# Editing an antibody Fv against a bacterial TPR protein

The target is a bacterial TPR repeats containing protein: MLVKLSFAELMLTARPGDKNICRKIVRLTKGIENKKPVHAALLIYKARAMRGLGILYAARETLAGALRRRKALTEELIRTLRYERVLVYEELGKPKRARSELEKLCAEDPEYKDVAARLGL

The starting Fv, with heavy (HC) and light (LC) chains each numbered sequentially: VH: QVQLVQSGAEVKKPGSSVKVSCKASGGSVSSFLIGWVRQAPGQGLEWVGSVIPTDGTTNYARKFQGRVTITADKSSNIAYMELTSLRFEDTAVYYCARSGSRKILGIRIPGLFDFDVWGQGTTVTVSS VL: QSALTQPPSASGSPGQSVTISCTGTYNEDGLFAGASWYQQHAGKVPKLMIFEDSKRPSGVPDRFSGSKSGNTASLTVSGLQAEDEADYYCSSRDFLNETLVFGGGTKLTVL

Modelled complex:
Amino acid sequence: MLVKLSFAELMLTARPGDKNICRKIVRLTKGIENKKPVHAALLIYKARAMRGLGILYAARETLAGALRRRKALTEELIRTLRYERVLVYEELGKPKRARSELEKLCAEDPEYKDVAARLGL
Amino acid sequence: QVQLVQSGAEVKKPGSSVKVSCKASGGSVSSFLIGWVRQAPGQGLEWVGSVIPTDGTTNYARKFQGRVTITADKSSNIAYMELTSLRFEDTAVYYCARSGSRKILGIRIPGLFDFDVWGQGTTVTVSS
Amino acid sequence: QSALTQPPSASGSPGQSVTISCTGTYNEDGLFAGASWYQQHAGKVPKLMIFEDSKRPSGVPDRFSGSKSGNTASLTVSGLQAEDEADYYCSSRDFLNETLVFGGGTKLTVL
Repeated sequence: MLVKLSFAELMLTARPGDKNICRKIVRLTKGIENKKPVHAALLIYKARAMRGLGILYAARETLAGALRRRKALTEELIRTLRYERVLVYEELGKPKRARSELEKLCAEDPEYKDVAARLGL
Repeated sequence: QVQLVQSGAEVKKPGSSVKVSCKASGGSVSSFLIGWVRQAPGQGLEWVGSVIPTDGTTNYARKFQGRVTITADKSSNIAYMELTSLRFEDTAVYYCARSGSRKILGIRIPGLFDFDVWGQGTTVTVSS
Repeated sequence: QSALTQPPSASGSPGQSVTISCTGTYNEDGLFAGASWYQQHAGKVPKLMIFEDSKRPSGVPDRFSGSKSGNTASLTVSGLQAEDEADYYCSSRDFLNETLVFGGGTKLTVL
């Protein structure tokens, strides 16, 4: 699990949107259960790879599944999952849902990533 | 400053086993990944395997699968490599090395096998 | 399975630049990711010179540089000095099999 996370982070950072890399990450993360923080981190990278492939419905379901076990997750993981879900809502053409989640993230921390900028603030 | 100090040279007969130790000082063995790399006389570097001391996860080169066991004892700050069913071609210098760690999403992960600290090496000679 | 091919030797005169190649040969399911370079003087332990294709550890001079294009990683030693005479090994990771592989090594001679 830890080596898989290292690979996924390295390759997506170096080549964001590379479809071959995205396919390999989805295969690498097949069947991951969300029981530990490392699993949730891998599911974040799985969802990022799915979004890079344009399989947005699968990306949304992956993120929703991970968020159902919030008690086992750190605040950093929860915010990252929610932020990834914003990106998926935007690409699905669901701007009201995307904005609703952005507003919640911004209210919690206006300096979090680019949430204020995405709201036009 | 982390240092890795290995056990002394070994002379072994074919078919026997050897266990090489690697003691960390100036830091905990649990802080990083410990790898084992060997070098036969006049030859290049060959990765044997590794252990992540925090959870005991091991990875072995296919060539050594079934003959090698890599462990770490966090309480003594020592990592071990045991190689069984020794052959003449197992004659080599055996190095332990560490790869640091980094954080991603608050999770400490291994430093991708970038070995920045090396032990002095342990010569293992297999002869009859 | 991944294999890394290096030339067995390279040479240059003091002050020149020398480039050592490291070419990956792996199957379609293998992943060539993040090349590293090690220097080993005769009778000494290896020293990490380059990691993640082009990054230098603290204390490694900037005349050592790394790059990667496609399946080929390169180590360039500029301003060649007598002390650069050593064996140089590339390594890379196979994330599918969670393993590491070294190249066969290149003996660099300073003329």

All structures and binding effects here are computed rather than measured, and could be mistaken.

## CDR-H3 and the surrounding loops

Trial 1. Predicted binding after HC Leu112Val and LC Gly34Met: about unchanged. The shorter CDR-H3 valine keeps target Leu10 but loses Ser6, while the CDR-L1 methionine reaches Leu10, which glycine did not. Loss and gain may cancel, and the starting design remains the reference.

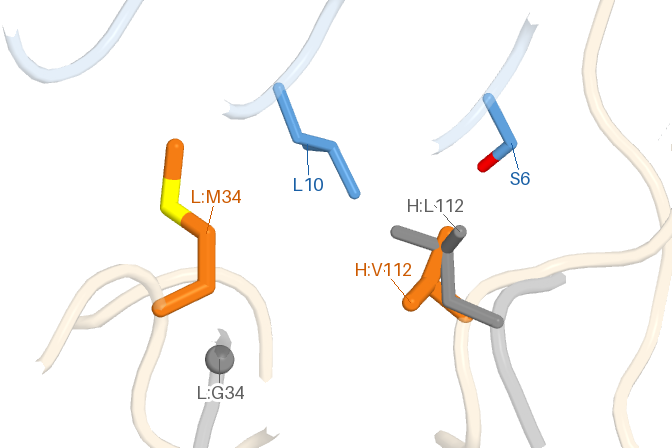
HC Leu112Val and LC Gly34Met by target Ser6 and Leu10, with old side chains gray, new ones orange and target residues blue. Dashes in these pictures mark polar contacts in a single prediction; the text follows the consensus of the predictions, so the two can differ.

Trial 2. With HC Gly106Lys, the modelled interaction is essentially undisturbed. This CDR-H3 position trades a backbone hydrogen bond to target Glu76 for packing and a salt bridge with it. Exposed salt bridges often add little, because water already stabilizes both charges. Glycine stays.

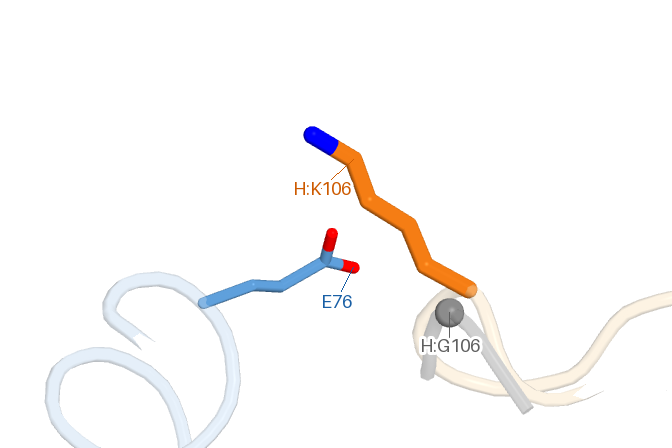
HC Gly106Lys beside target Glu76.

Trial 3. Under HC Ile52Val and LC Phe32Glu, predicted affinity goes up. Neither old residue had a steady contact. The CDR-H2 valine now grazes target Leu2 and Val3, and the CDR-L1 glutamate grazes Met11 and Arg15. Elsewhere, LC Asp29 gains a salt bridge with target Lys24, and HC Pro110 packs against target Val3. An acid plausibly suits the basic patch, though either edit could be responsible. Both enter the reference.

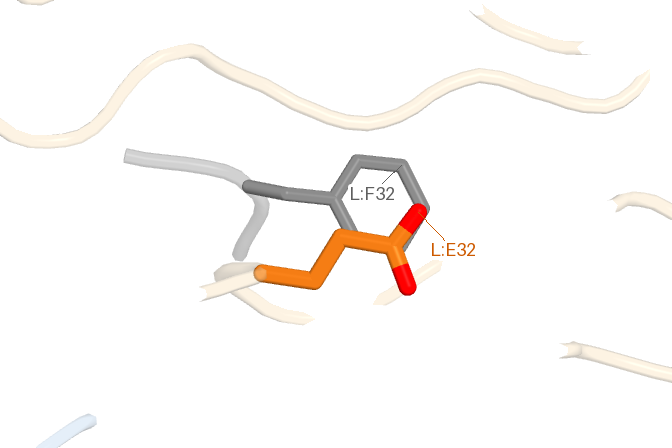
LC Phe32Glu, with no target residue near enough to draw.

## Facing the target's first helix and Lys24

Trial 4. Predicted binding after HC Pro110Tyr and LC Leu96Asp: reduced. The CDR-H3 proline lay against target Leu2 and Val3 and made a backbone hydrogen bond to Ser6, whereas tyrosine only brushes Leu2. In CDR-L3, aspartate loses leucine's contacts with target Lys24 and Arg27, suggesting that an opposite charge cannot simply replace packing there. Neither edit is kept.

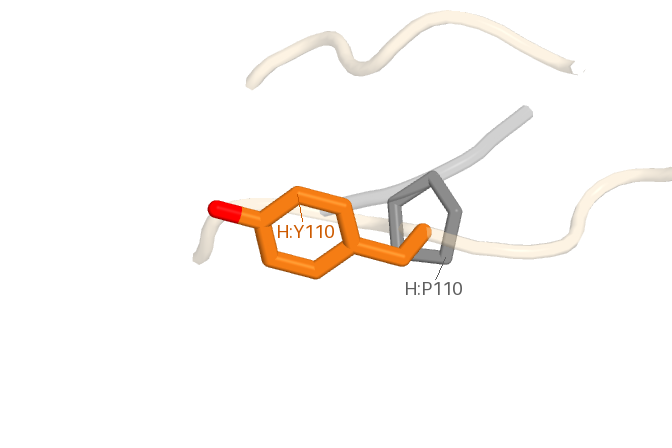
HC Pro110Tyr, with the old binder laid onto the new pose and no target residue near enough to draw.

Trial 5. Due to HC Pro110Leu, LC Asp29Asn and LC Glu52His, the modelled interaction is severely undermined. Leucine retains none of proline's contacts, and neutral asparagine gives up the salt bridge to target Lys24. The CDR-L2 histidine sits more firmly against target Leu10, apparently too little to compensate. The reference stands.

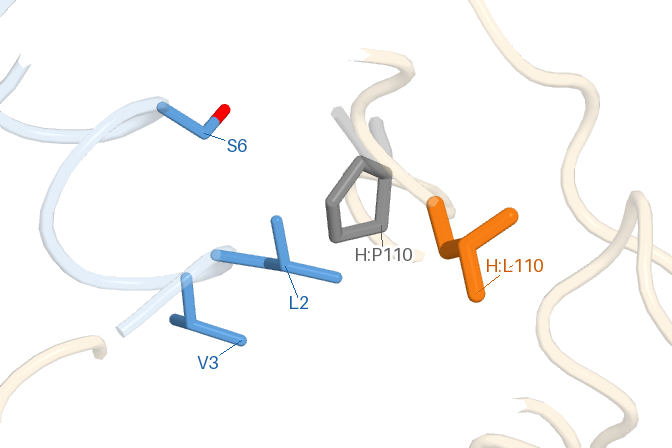
HC Pro110Leu with target Leu2, Val3 and Ser6.

Trial 6. Under HC Arg102Asn and LC Asn27Trp, expected affinity goes down. The CDR-H3 arginine formed a salt bridge with target Glu9, which the short, neutral asparagine cannot replace. LC position 27 has no steady contact before or after, so the lost bridge is the likelier cause. Both edits are dropped.

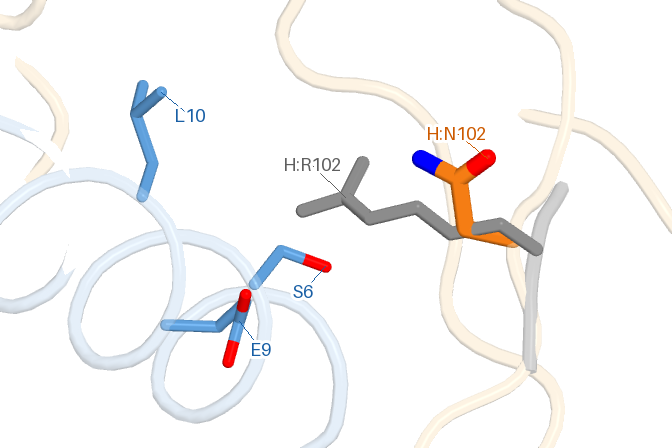
HC Arg102Asn with target Ser6, Glu9 and Leu10.

Trial 7. Predicted binding after HC Asp55Leu, HC Leu112Met and LC Gly34Asn: sharply reduced. HC Leu112 covered target Ser6, Phe7 and Leu10, but flexible methionine only skims Ser6. The other new residues make glancing contacts, and HC Pro110 loses its hydrogen bond, suggesting that CDR-H3 sits differently. None is retained.

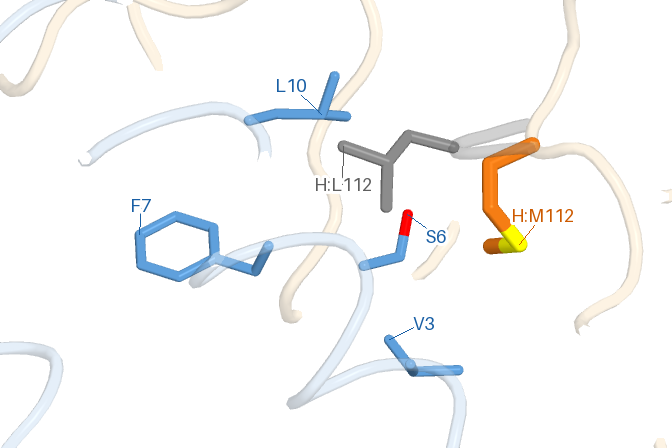
HC Leu112Met with target Val3, Ser6, Phe7 and Leu10.

Trial 8. Due to HC Asp55Thr and LC Asp29Ala, the computed interaction is undermined. The CDR-H2 aspartate only grazed target Met1 and Leu2, and threonine still grazes Leu2. The clearer loss is the salt bridge from LC Asp29 to target Lys24, which alanine cannot make. Both aspartates stay.

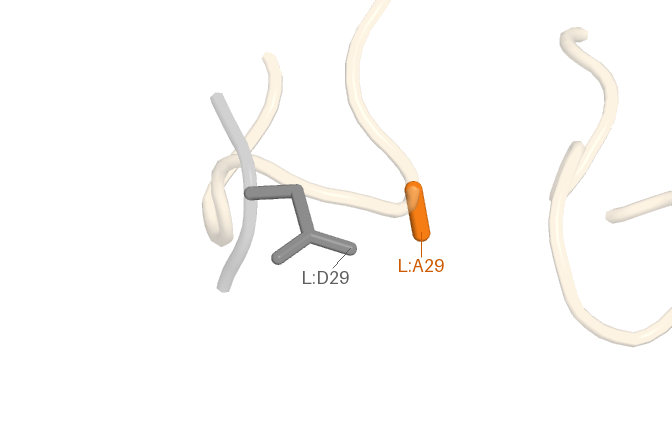
LC Asp29Ala, with the old binder laid onto the new pose and no target residue near enough to draw.

Trial 9. Under HC Asp55Arg and LC Leu31Ile, predicted affinity goes down steeply. Both positions touched the target only lightly, so their own contacts hardly explain this. Indirect effects may matter: HC Pro110 loses target Val3 and Ser6, and HC Leu112 loses target Phe7. The reference is unchanged.

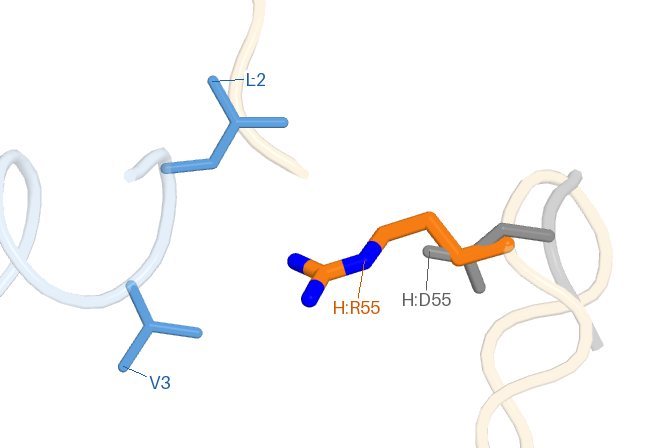
HC Asp55Arg with target Leu2 and Val3, the old binder laid onto the new pose.

## The light-chain patch and the CDR-H3 tip

Trial 10. Predicted binding after LC Phe95Leu: reduced. The CDR-L3 ring spanned target Phe7, Met11, Lys24 and Leu28, while leucine reaches only the first two. This lone edit suggests that hydrophobicity is not enough, and that the side chain must be large enough to bridge two helices. Phenylalanine stays.

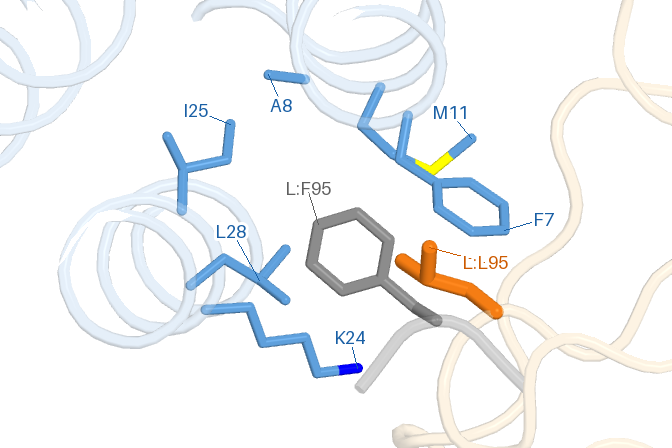
LC Phe95Leu among target Phe7, Met11, Lys24 and Leu28.

Trial 11. With HC Gly106Lys, now on the updated reference, the modelled interaction is largely undisturbed. Packing against target Glu76 replaces the backbone hydrogen bond, this time without a salt bridge. The position seems to tolerate lysine without profiting from it, and glycine remains.

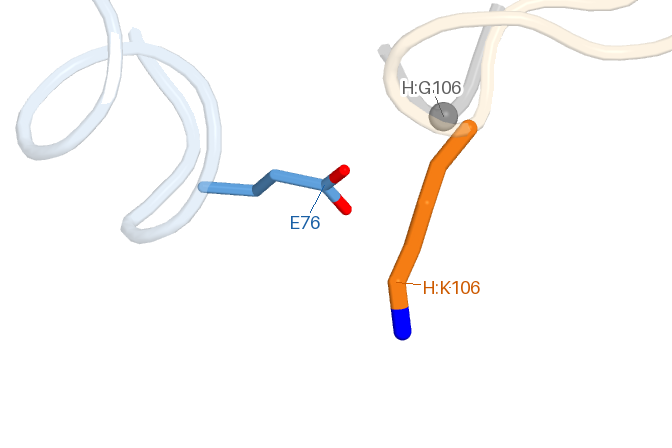
HC Gly106Lys next to target Glu76.

Trial 12. Under LC Ala33Thr, expected affinity goes up. Alanine touched only target Phe7, while threonine keeps that contact and adds Met11. Its small, branched side chain probably fills spare room between CDR-L1 and the target's first helix. The edit joins the reference.

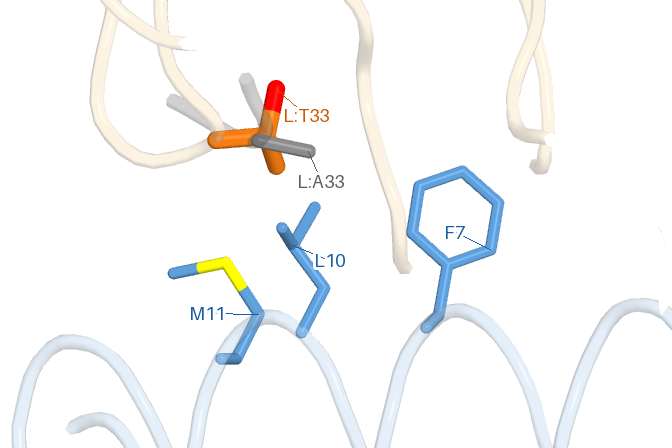
LC Ala33Thr with target Phe7, Leu10 and Met11.

Trial 13. Predicted binding after LC Glu32Phe, Thr33Ala and Glu98Asp: greatly reduced. In the reference, LC Glu32 packs against target Met11, hydrogen-bonds to Arg15 through backbone and pairs with Lys24; phenylalanine does none of this. Alanine loses target Phe7. The CDR-L3 aspartate keeps glutamate's charge but loses target Val3, Phe7 and the Lys4 salt bridge, perhaps for lack of reach. All three are discarded.

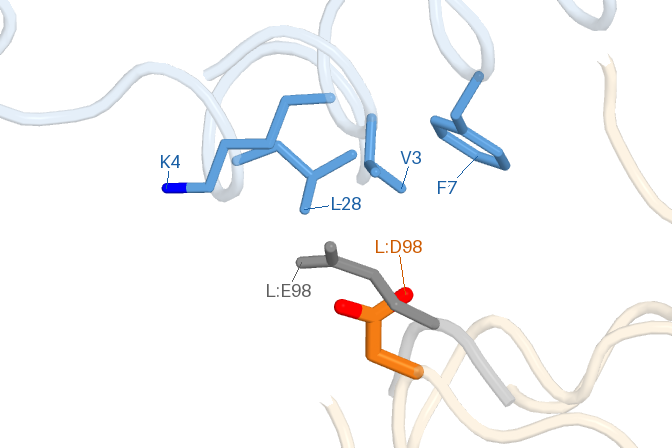
LC Glu98Asp with target Val3, Lys4, Phe7 and Leu28.

## Packing along both CDR3 loops

Trial 14. Due to HC Asp55Val, HC Pro110Gln and LC Leu96Trp, the computed interaction is badly undermined. None of the new residues holds a steady contact, so proline's grip on the target's first helix and leucine's on Lys24 and Arg27 both vanish. Glutamine may loosen its loop and tryptophan may be too bulky, but the effects cannot be separated. The reference stands.

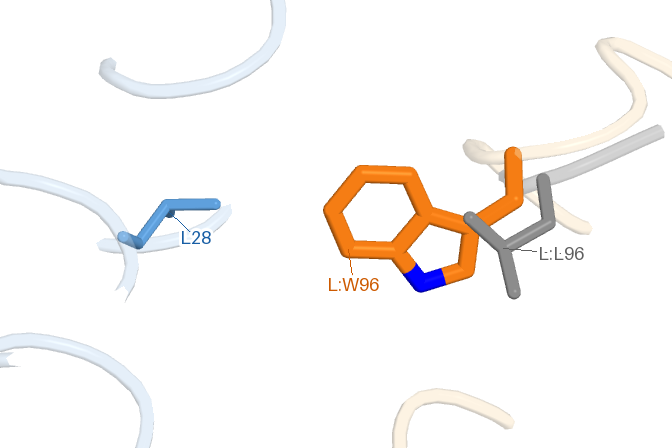
LC Leu96Trp with target Leu28, the old binder laid onto the new pose.

Trial 15. Under HC Ile104Val, HC Ile109Val and LC Gly30Glu, predicted affinity goes up substantially. The valines keep the isoleucines' partners: target Leu5, Glu9 and Tyr45 for HC 104, and Leu5 and Ser6 for HC 109. LC position 30 still has no steady contact. The gain appears at HC Arg102, which now packs against target Ser6 and hydrogen-bonds to its side chain and backbone. Smaller neighbors may let CDR-H3 settle closer, though no single edit can be credited. All three enter the reference.

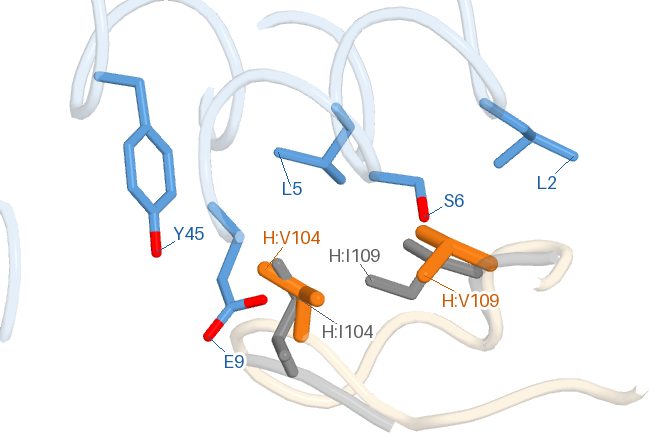
HC Ile104Val and Ile109Val with target Leu5, Ser6, Glu9 and Tyr45.

Trial 16. Predicted binding after HC Val104Ile, HC Pro110Glu and LC Leu96Arg: sharply reduced. Isoleucine keeps valine's partners, but HC Arg102 loses part of its hold on target Ser6. Glutamate preserves proline's backbone hydrogen bond while losing target Leu2 and Val3. Arginine replaces packing on target Lys24, Arg27 and Leu28 with a probably repulsive charge near Lys24. None is kept.

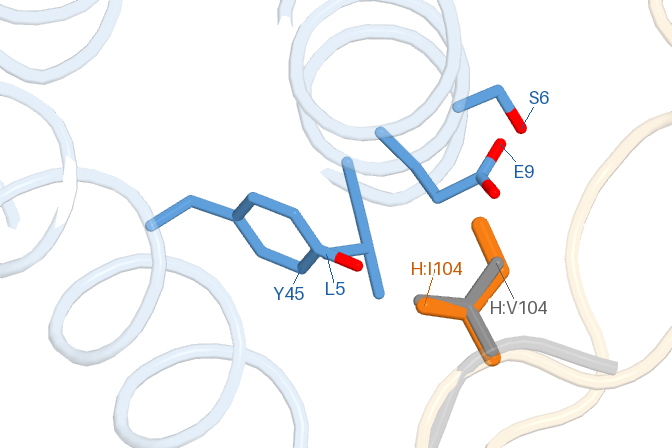
HC Val104Ile with target Leu5, Ser6, Glu9 and Tyr45.

Trial 17. Due to HC Ile107Phe, LC Thr33Leu and LC Phe95Tyr, the modelled interaction is undermined. The CDR-H3 phenylalanine adds target Leu2, Ala41 and Leu77 to isoleucine's Leu5, Pro37 and Val38, and leucine keeps threonine's partners. However, tyrosine loses target Ile25, LC Glu32 loses target Met11, and LC Leu96 loses target Lys24. Extra bulk may disturb the light chain's fit, so touching more residues need not help. The reference stands.

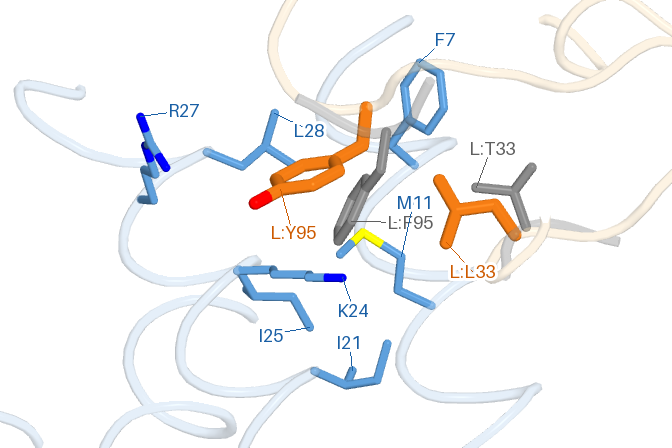
LC Phe95Tyr and Thr33Leu with target Phe7, Met11, Lys24, Ile25 and Leu28.

## What this target wants from a binder

The best design comes from trial 15 and is predicted to bind far better than the start, with a confidently modelled interface. It carries HC Ile52Val, Ile104Val and Ile109Val, and LC Gly30Glu, Phe32Glu and Ala33Thr.

Its sequence: VH: QVQLVQSGAEVKKPGSSVKVSCKASGGSVSSFLIGWVRQAPGQGLEWVGSVVPTDGTTNYARKFQGRVTITADKSSNIAYMELTSLRFEDTAVYYCARSGSRKVLGIRVPGLFDFDVWGQGTTVTVSS VL: QSALTQPPSASGSPGQSVTISCTGTYNEDELETGASWYQQHAGKVPKLMIFEDSKRPSGVPDRFSGSKSGNTASLTVSGLQAEDEADYYCSSRDFLNETLVFGGGTKLTVL

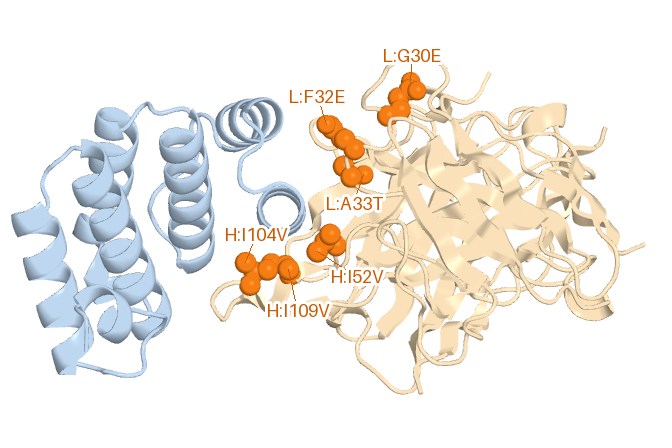
The whole final complex, target pale blue and binder pale orange, with side chains that differ from the start as orange spheres.

The predictions favor a compact, hydrophobic CDR-H3 along the target's first helix, with valines at HC 104 and 109, proline at 110 and leucine at 112. HC Arg102 supplies the positive charge and hydrogen bonds for target Glu9 and Ser6. HC Leu105 and Ile107 extend the packing to neighboring helices.

On the light chain, they favor small Thr33 and aromatic Phe95 over target Phe7 and Met11, with LC Leu96 against target Lys24, Arg27 and Leu28. Acids meet the target's lysines: LC Asp29 and Glu32 at Lys24, and LC Glu98 at Lys4.

They disfavor shrinking LC Phe95. Less certainly, since these edits come only in combinations, they argue against replacing HC Pro110, Arg102 or Asp55, removing or shortening the light chain's salt-bridging acids, and putting charge or bulk at LC 96.